# Nanobody variants against an SH3 domain-containing protein

An arginine stood out on one strand of the target, an SH3 domain-containing protein from Pseudonocardiaceae: the starting nanobody met it with both a tryptophan ring and an aspartate's charge. All structures and binding outcomes here were computational estimates, and none was measured.

Target: MGTRLRKFGAGLAAFMLATTGASIFTASPAVAAVPCGPSAPDKDTRIAQTVNKDPRFPLGVQMRTGPGLNCDPIVRVPWEAWVDLNCFRRGDSVNGVTTWSAVRFAQHFGWISDYHLSGQGSNFNCG

Starting nanobody: EVQLVESGGGTVQPGGSLRLSCEVSGTTSRIDWMGWDRQAPGKQRELVATISSRGVIYYADSVKGRFAISRDKDKNTVYLEMNNLKPEDTAVYYCDVDLYDAAANIELHSWGQGTQVTVSS

Here is the predicted structure of the unmutated complex.
């Protein structure tokens, strides 16, 4: 009577050779491109901290020219950095979050998904 | 499948120079960012320098004035000129790229296996 055991994969450390670590972030719905460069009046006096919720991105979160993945990157803001909030707009979904805050980081100004901002970013719609 | 090929690492004396390069191939997606991070033994991975598709450059404070990042858009290649190297620059240096795939409207991140830089007397 043969024993059919569940294979324990424990014990052999298979060092996966990964010459590239390609990561697919999120499957966004197929949508029209989000307009880039929208206005962002300074309506919010709060600051927020960038929050690392995706270990595949060790460099930080992208600040973009608009609230969409199609919008050009400006600078990658390190994780746990403080940013000055202006207001939010709707844009591309990042892990189910469809709002983006306009923020200042050093001399740079741009948009970061609220998924990566503490307190879910700004509470004020840019209008 | 996106491929990143790093080169230019090695061992140098303090005060020396190295030039890292990384060629990105195997993709038709838009390259949004190219850059470098590093990890020294026992330390967390840290950002060194990035260059965006718009030419916006970022440097970590620890390398400002000593390192220079540049890219060759025709070859999809990013470079890191490292000058006045110090023992604290010893680390594995990783090439990183951010891609945007317009057809799927997704962001992708890829990185290489790294190249060792050692600064020792």
């Amino acid at each position: 009577m043969g024993t059919r055991l569940r294979k324990f994969g424990a014990g052999l450390a298979a060092f996966m050779l990964a010459t590239t670590g390609a990561s697919i972030f999120t499957a966004s719905p197929a949508v029209a491109a989000v307009p880039c460069g929208p206005s962002a009046p300074d309506k919010d006096t709060r600051i927020a901290q960038t929050v690392n919720k995706d270990p595949r991105f060790p460099l930080g979160v992208q600040m973009r020219t608009g609230p969409g993945l199609n919008c050009d990157p400006i600078v990658r803001v390190p994780w746990e950095a403080w940013v000055d909030l202006n207001c939010f707009r709707r844009g591309d979904s990042v892990n189910g979050v469809t709002t983006w805050s306009a923020v200042r980081f050093a001399q740079h100004f741009g948009w970061i998904s609220d998924y990566h901002l503490s307190g879910q970013g700004s509470n004020f719609n840019c209008g | 499948e996106v491929q990143l090929v790093e080169s230019g690492g090695g061992t140098v004396q303090p005060g020396g120079s190295l030039r890292l390069s990384c060629e990105v191939s195997g993709t038709t997606s838009r390259i949004d960012w190219m850059g470098w991070d590093r990890q020294a033994p026992g330390k967390q991975r840290e950002l060194v320098a990035t260059i965006s598709s718009r030419g916006v450059i970022y440097y970590a404070d620890s390398v400002k004035g000593r390192f220079a990042i540049s890219r060759d858009k025709d070859k999809n290649t990013v470079y890191l000129e490292m000058n006045n190297l110090k023992p604290e620059d010893t680390a594995v240096y990783y090439c990183d790229v951010d891609l945007y795939d317009a057809a799927a409207n997704i962001e992708l991140h890829s990185w290489g296996q790294g190249t060792q830089v050692t600064v020792s007397s």

That arginine was target R76, counting sequentially along each chain rather than by an antibody scheme. Each variant was made from the template, the best design up to that point.

Variant 1. The mutation was S to G at position 52, in CDR2, where the serine rested against target P73. Predicted affinity was about the same, and the template was kept. The glycine made no steady contact and the pose shifted, suggesting that the serine's packing contributed little.

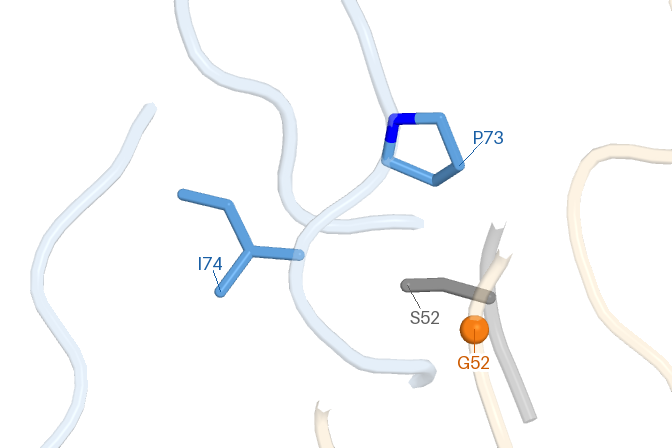
S to G at position 52 beside target P73 and I74, with the old side chain gray, the new one orange and target residues blue. Each close-up shows one of several predicted models, with close polar atoms joined by dashes; the text follows the consensus of the predictions, so the two can differ.

Variant 2. The same serine beside target P73 was mutated again, S to D at position 52. This came out behind in the prediction and was dropped. No reliable pose emerged, so it was only a guess that a negative charge suited this spot poorly.

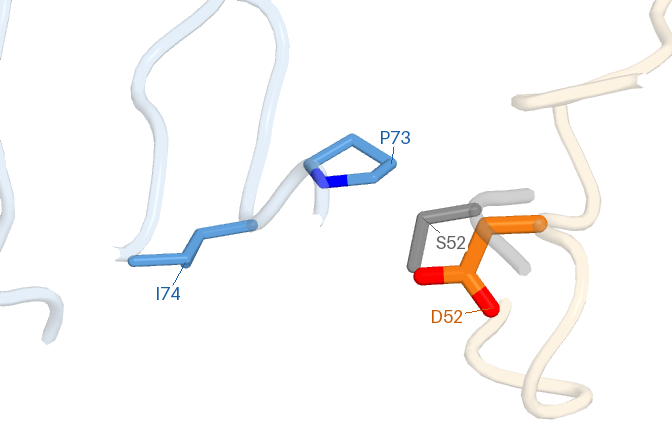
S to D at position 52, with target P73 and I74.

Variant 3. W to Y at position 33 replaced the CDR1 tryptophan lying across target P73, V75 and R76. The prediction held level, and W33 stayed. In a shifted pose, the tyrosine touched target Q62 and R76 and hydrogen-bonded to the latter, while binder D98 gained packing against target Q62 and binder W111 against target P58. The new contacts may have offset those lost.

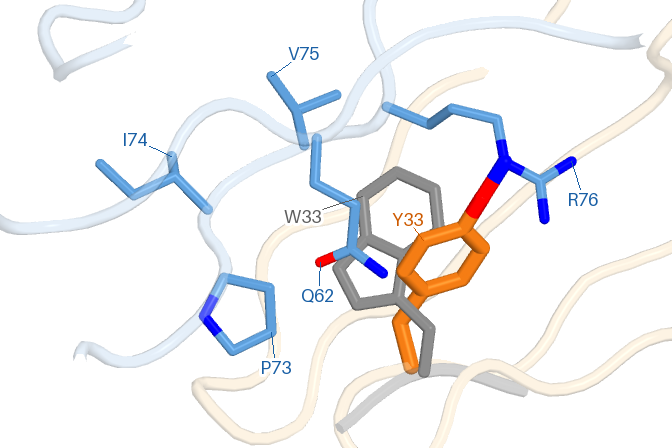
W to Y at position 33, with target Q62 and P73 through R76.

Variant 4. I to L at position 106 altered a CDR3 residue that only grazed target L69. It was expected neither to help nor to hurt, and was not adopted. The pose moved and the leucine found no lasting partner, as seemed reasonable for a peripheral position.

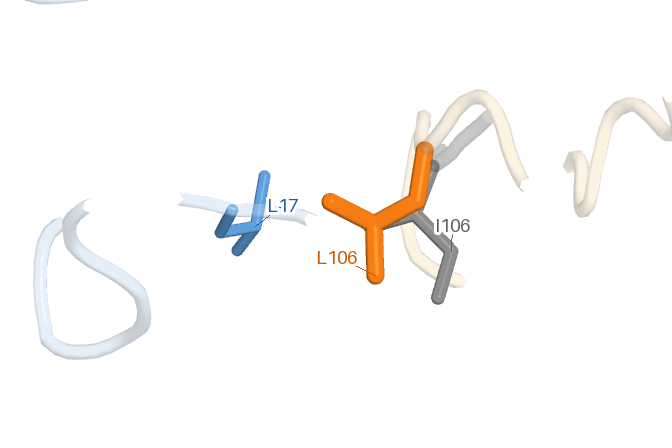
I to L at position 106, with the old binder laid onto the new pose and target L17 drawn.

Variant 5. Y to E at position 100 removed a CDR3 ring that sat against target loop residues L69 and N70. Predicted affinity fell, so the tyrosine remained. The variant could not be placed with confidence, though a charged carboxylate was plausibly a poor substitute for a ring beside a leucine.

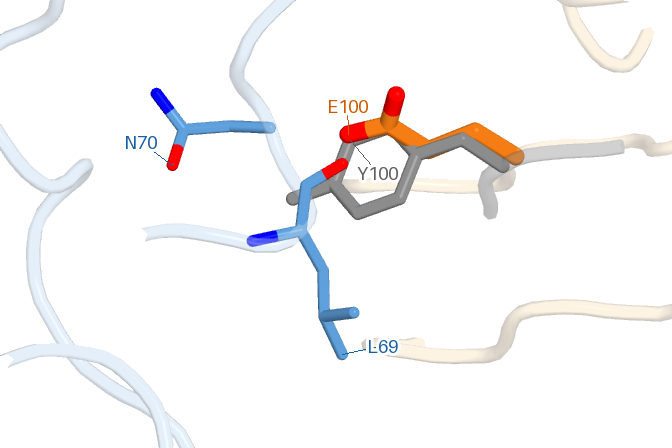
Y to E at position 100, laid onto the earlier design's pose, with target L69 and N70.

Variant 6. E to W at position 107 replaced a CDR3 glutamate that leaned on target F57 and formed a salt bridge with target R64. The result was a predicted loss, and the template stood. There was no trustworthy pose to inspect. Tryptophan could not have kept the salt bridge, and its bulk may also have been hard to accommodate.

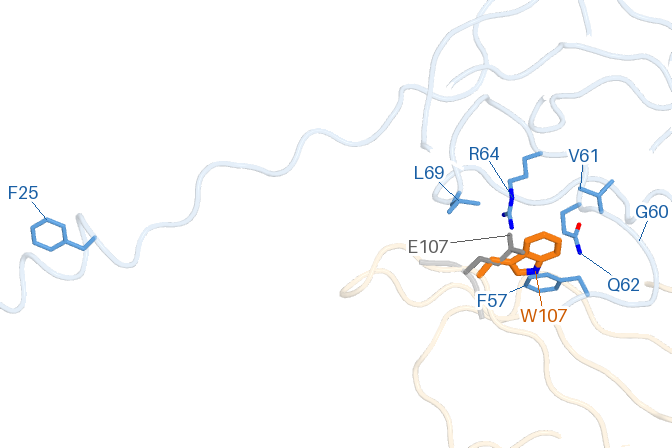
E to W at position 107, with target residues including F57, Q62, R64 and L69.

Variant 7. W to L at position 33 again replaced the ring spanning target P73, V75 and R76. The predicted gain was large, and this variant became the template. The pose shifted, and the leucine packed against R76 alone. The contacts did not explain so large a gain, but a smaller aliphatic side chain may have let the nanobody seat better than tryptophan or tyrosine had.

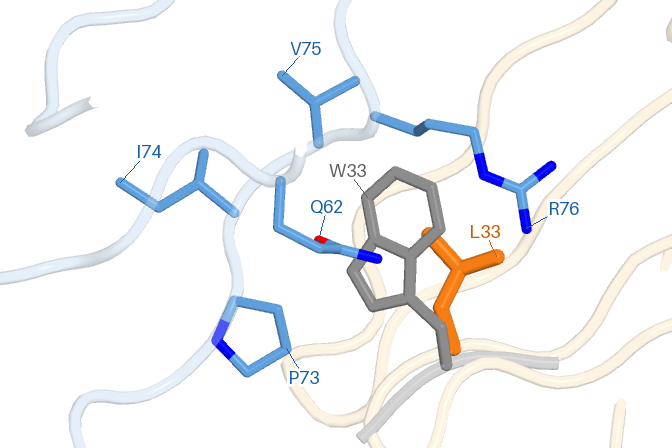
W to L at position 33, with target Q62 and P73 through R76.

Variant 8. L to F at position 33 came with S to G at position 53, in CDR2. The leucine had rested on target R76, and the serine had brushed target P73. The pair was expected to hurt and was discarded. The phenylalanine touched target Q62 and all of P73 through R76, while the glycine had no steady contact. Wider contact was therefore no guarantee of a better prediction, although either the ring or a looser CDR2 could have been responsible.

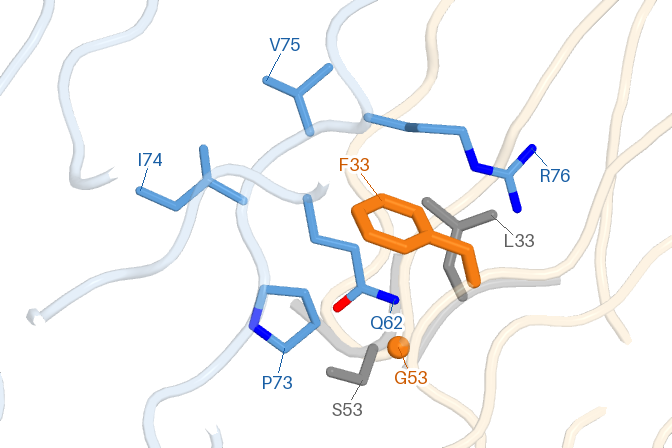
L to F at position 33 and S to G at position 53, with target Q62 and P73 through R76.

Variant 9. L to P at position 33 exchanged the leucine on target R76 for a backbone-constraining residue. Predicted affinity fell, and L33 was retained. The proline met target Q62 and P73 instead. Binder D32 lost its salt bridge to target R64 and lay near the like-charged target D72, although binder R30 gained a bridge to D72. Proline probably bent CDR1 into a less favorable arrangement.

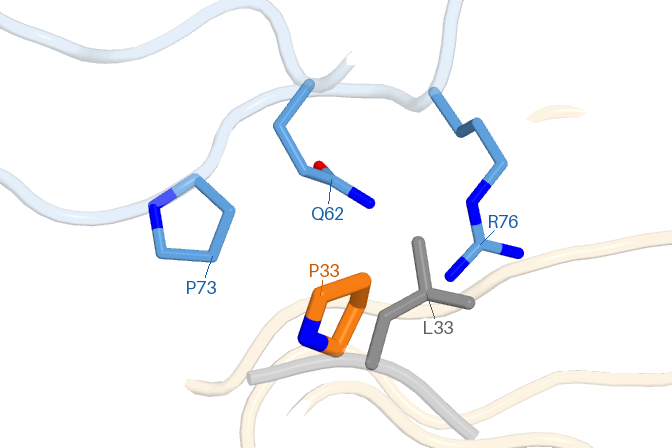
L to P at position 33, with target Q62, P73 and R76.

Variant 10. Y to L at position 100 replaced the ring against target L69 and N70. It came out behind the template in the prediction and was set aside. The leucine reached only L69, and the hydrogen bond from binder N105 to target D92 disappeared. Hydrophobic character alone seemed insufficient here.

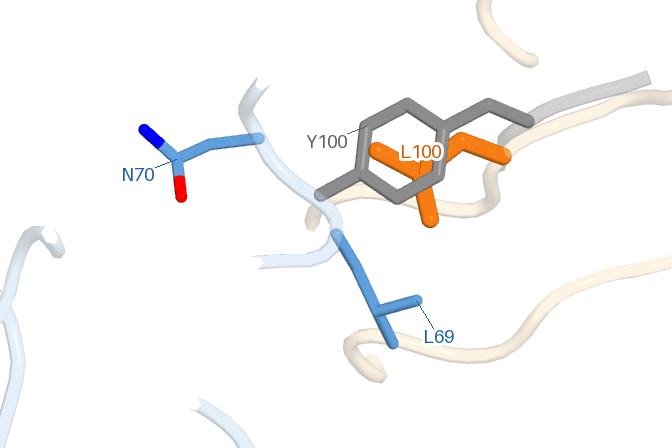
Y to L at position 100, with target L69 and N70.

Variant 11. S to Y at position 53 enlarged a residue that scarcely reached target P73. Predicted affinity hardly moved, leaving the template unchanged. In a shifted pose, the ring lay against target D72 and P73, and binder L33 and T50 gained contacts too. Why the extra packing brought no benefit was unclear.

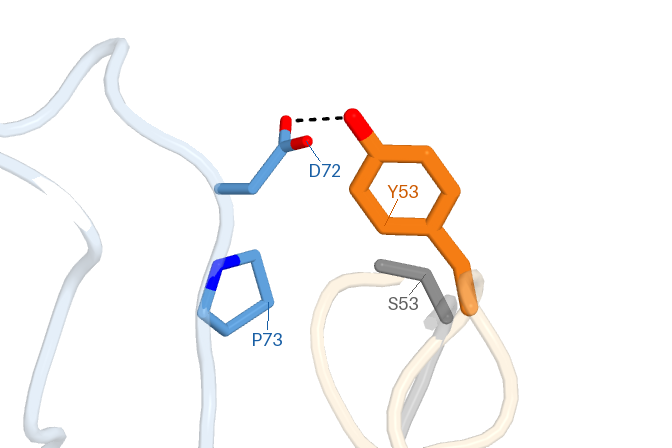
S to Y at position 53, with target D72 and P73.

Variant 12. CDR1 received R to E at position 30 and D to S at position 32. The arginine had hydrogen-bonded to the target's N70 backbone while lying near the like-charged target R64. The aspartate had bridged to R64 and touched target P73. Together the mutations gave a predicted loss, and neither was kept. The serine still touched P73, but both polar links were gone and the glutamate sat near target D72. Lost bonds and new repulsion were both plausible causes.

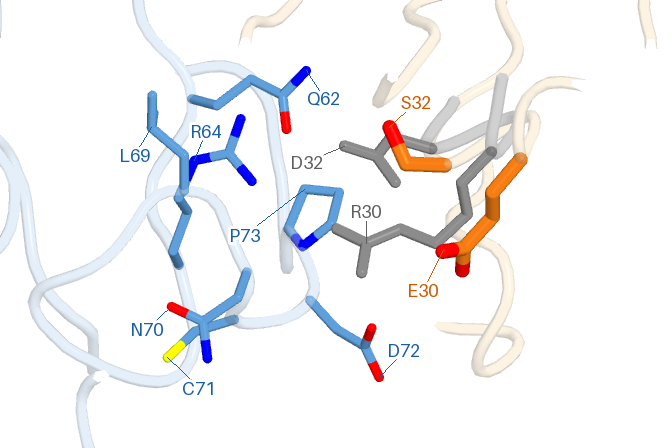
R to E at position 30 and D to S at position 32, with target residues including R64, N70, D72 and P73.

Variant 13. Y to F at position 100 took just the hydroxyl off the ring beside target L69 and N70. This was expected to hurt, so Y100 stayed. The phenylalanine kept both contacts, yet binder N105 again lost its hydrogen bond to target D92. Since leucine had done the same, the hydroxyl may have helped hold CDR3 in shape for that bond.

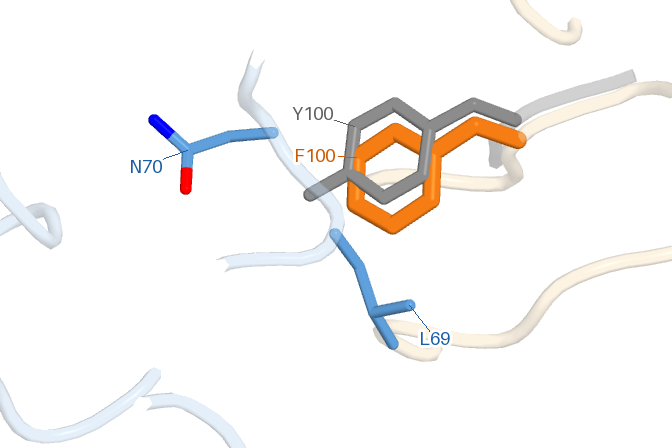
Y to F at position 100, with target L69 and N70.

Variant 14. D to A at position 32 was combined with D to S at position 96, in CDR3. In the template these aspartates formed salt bridges with target R64 and R76, respectively. Predicted affinity fell, and both aspartates were retained. The alanine kept only the packing against target P73, the serine hardly reached R76, and target D72 traded its bridge with binder R54 for one with binder R30. Removing acidic partners from the target's arginines probably mattered, but the two mutations could not be judged separately.

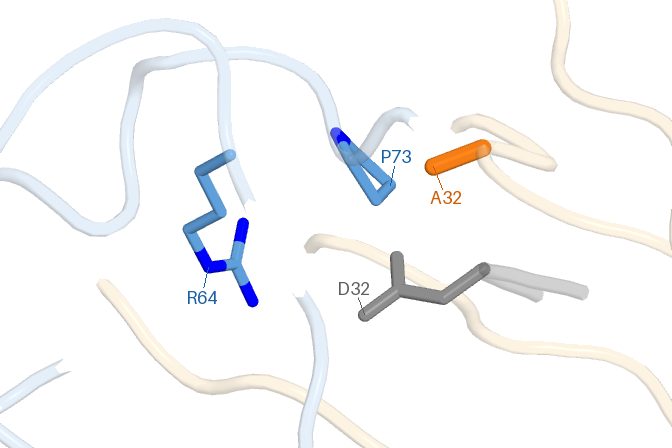
D to A at position 32, with target R64 and P73.

Variant 15. S to L at position 29, in CDR1, accompanied H to Y at position 109, in CDR3. The serine had no stable target contact, and the histidine rested on target F57. The pair came out ahead in the prediction, and both entered the template. The tyrosine reached target F57, P58 and R76, binder L33 and L47 gained packing, and L29 made no steady contact. The larger ring was a plausible source of the gain, though an indirect effect of L29 could not be excluded.

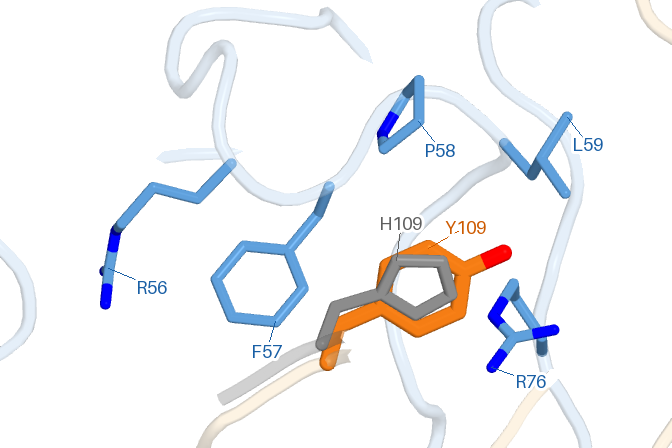
H to Y at position 109, with target R56 through L59 and R76.

Variant 16. S to N at position 52 lengthened a side chain that now lightly touched target P73 and I74. Predicted affinity rose, and the mutation was carried forward. The asparagine hydrogen-bonded to the backbone of both residues, while binder E107 lost its packing against target L69. A neutral amide could donate hydrogen bonds where glycine's missing side chain and aspartate's carboxylate could not, which may explain the difference, although those were tried on an earlier template.

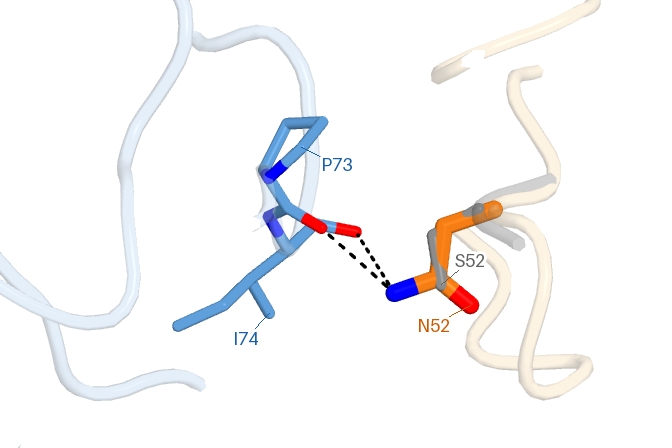
S to N at position 52, with target P73 and I74.

Variant 16 was the best design overall and came out far ahead of the start in the prediction. It carried the new residues L29, L33, N52 and Y109.

Final nanobody: EVQLVESGGGTVQPGGSLRLSCEVSGTTLRIDLMGWDRQAPGKQRELVATINSRGVIYYADSVKGRFAISRDKDKNTVYLEMNNLKPEDTAVYYCDVDLYDAAANIELYSWGQGTQVTVSS

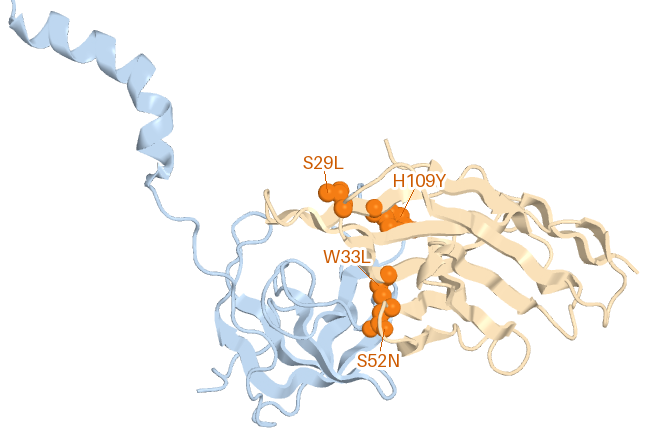
The whole final complex, with the target pale blue, the binder pale orange and side chains that differ from the start as orange spheres.

Against this target, the predictions favored a medium-sized aliphatic side chain at binder position 33, facing target R76, and a neutral amide at 52 to bond with the target's P73 and I74 backbone. They favored tyrosine, hydroxyl included, at 100 against target L69 and N70. Tyrosine at 109, tested only alongside L29, appeared to suit target F57, P58 and R76.

The favored design also gave the target's arginines acidic partners, with binder D98 on R76 and binder E107 on R64, both hydrogen-bonding to target Q62 as well. The predictions argued against acids at 52 or 100, tryptophan at 107, and proline or aromatic rings in place of L33. They also disfavored both double mutations that removed binder D32, even though its salt bridge was absent from the final model. Extra packing alone, as with tyrosine at 53, was not enough for a predicted gain.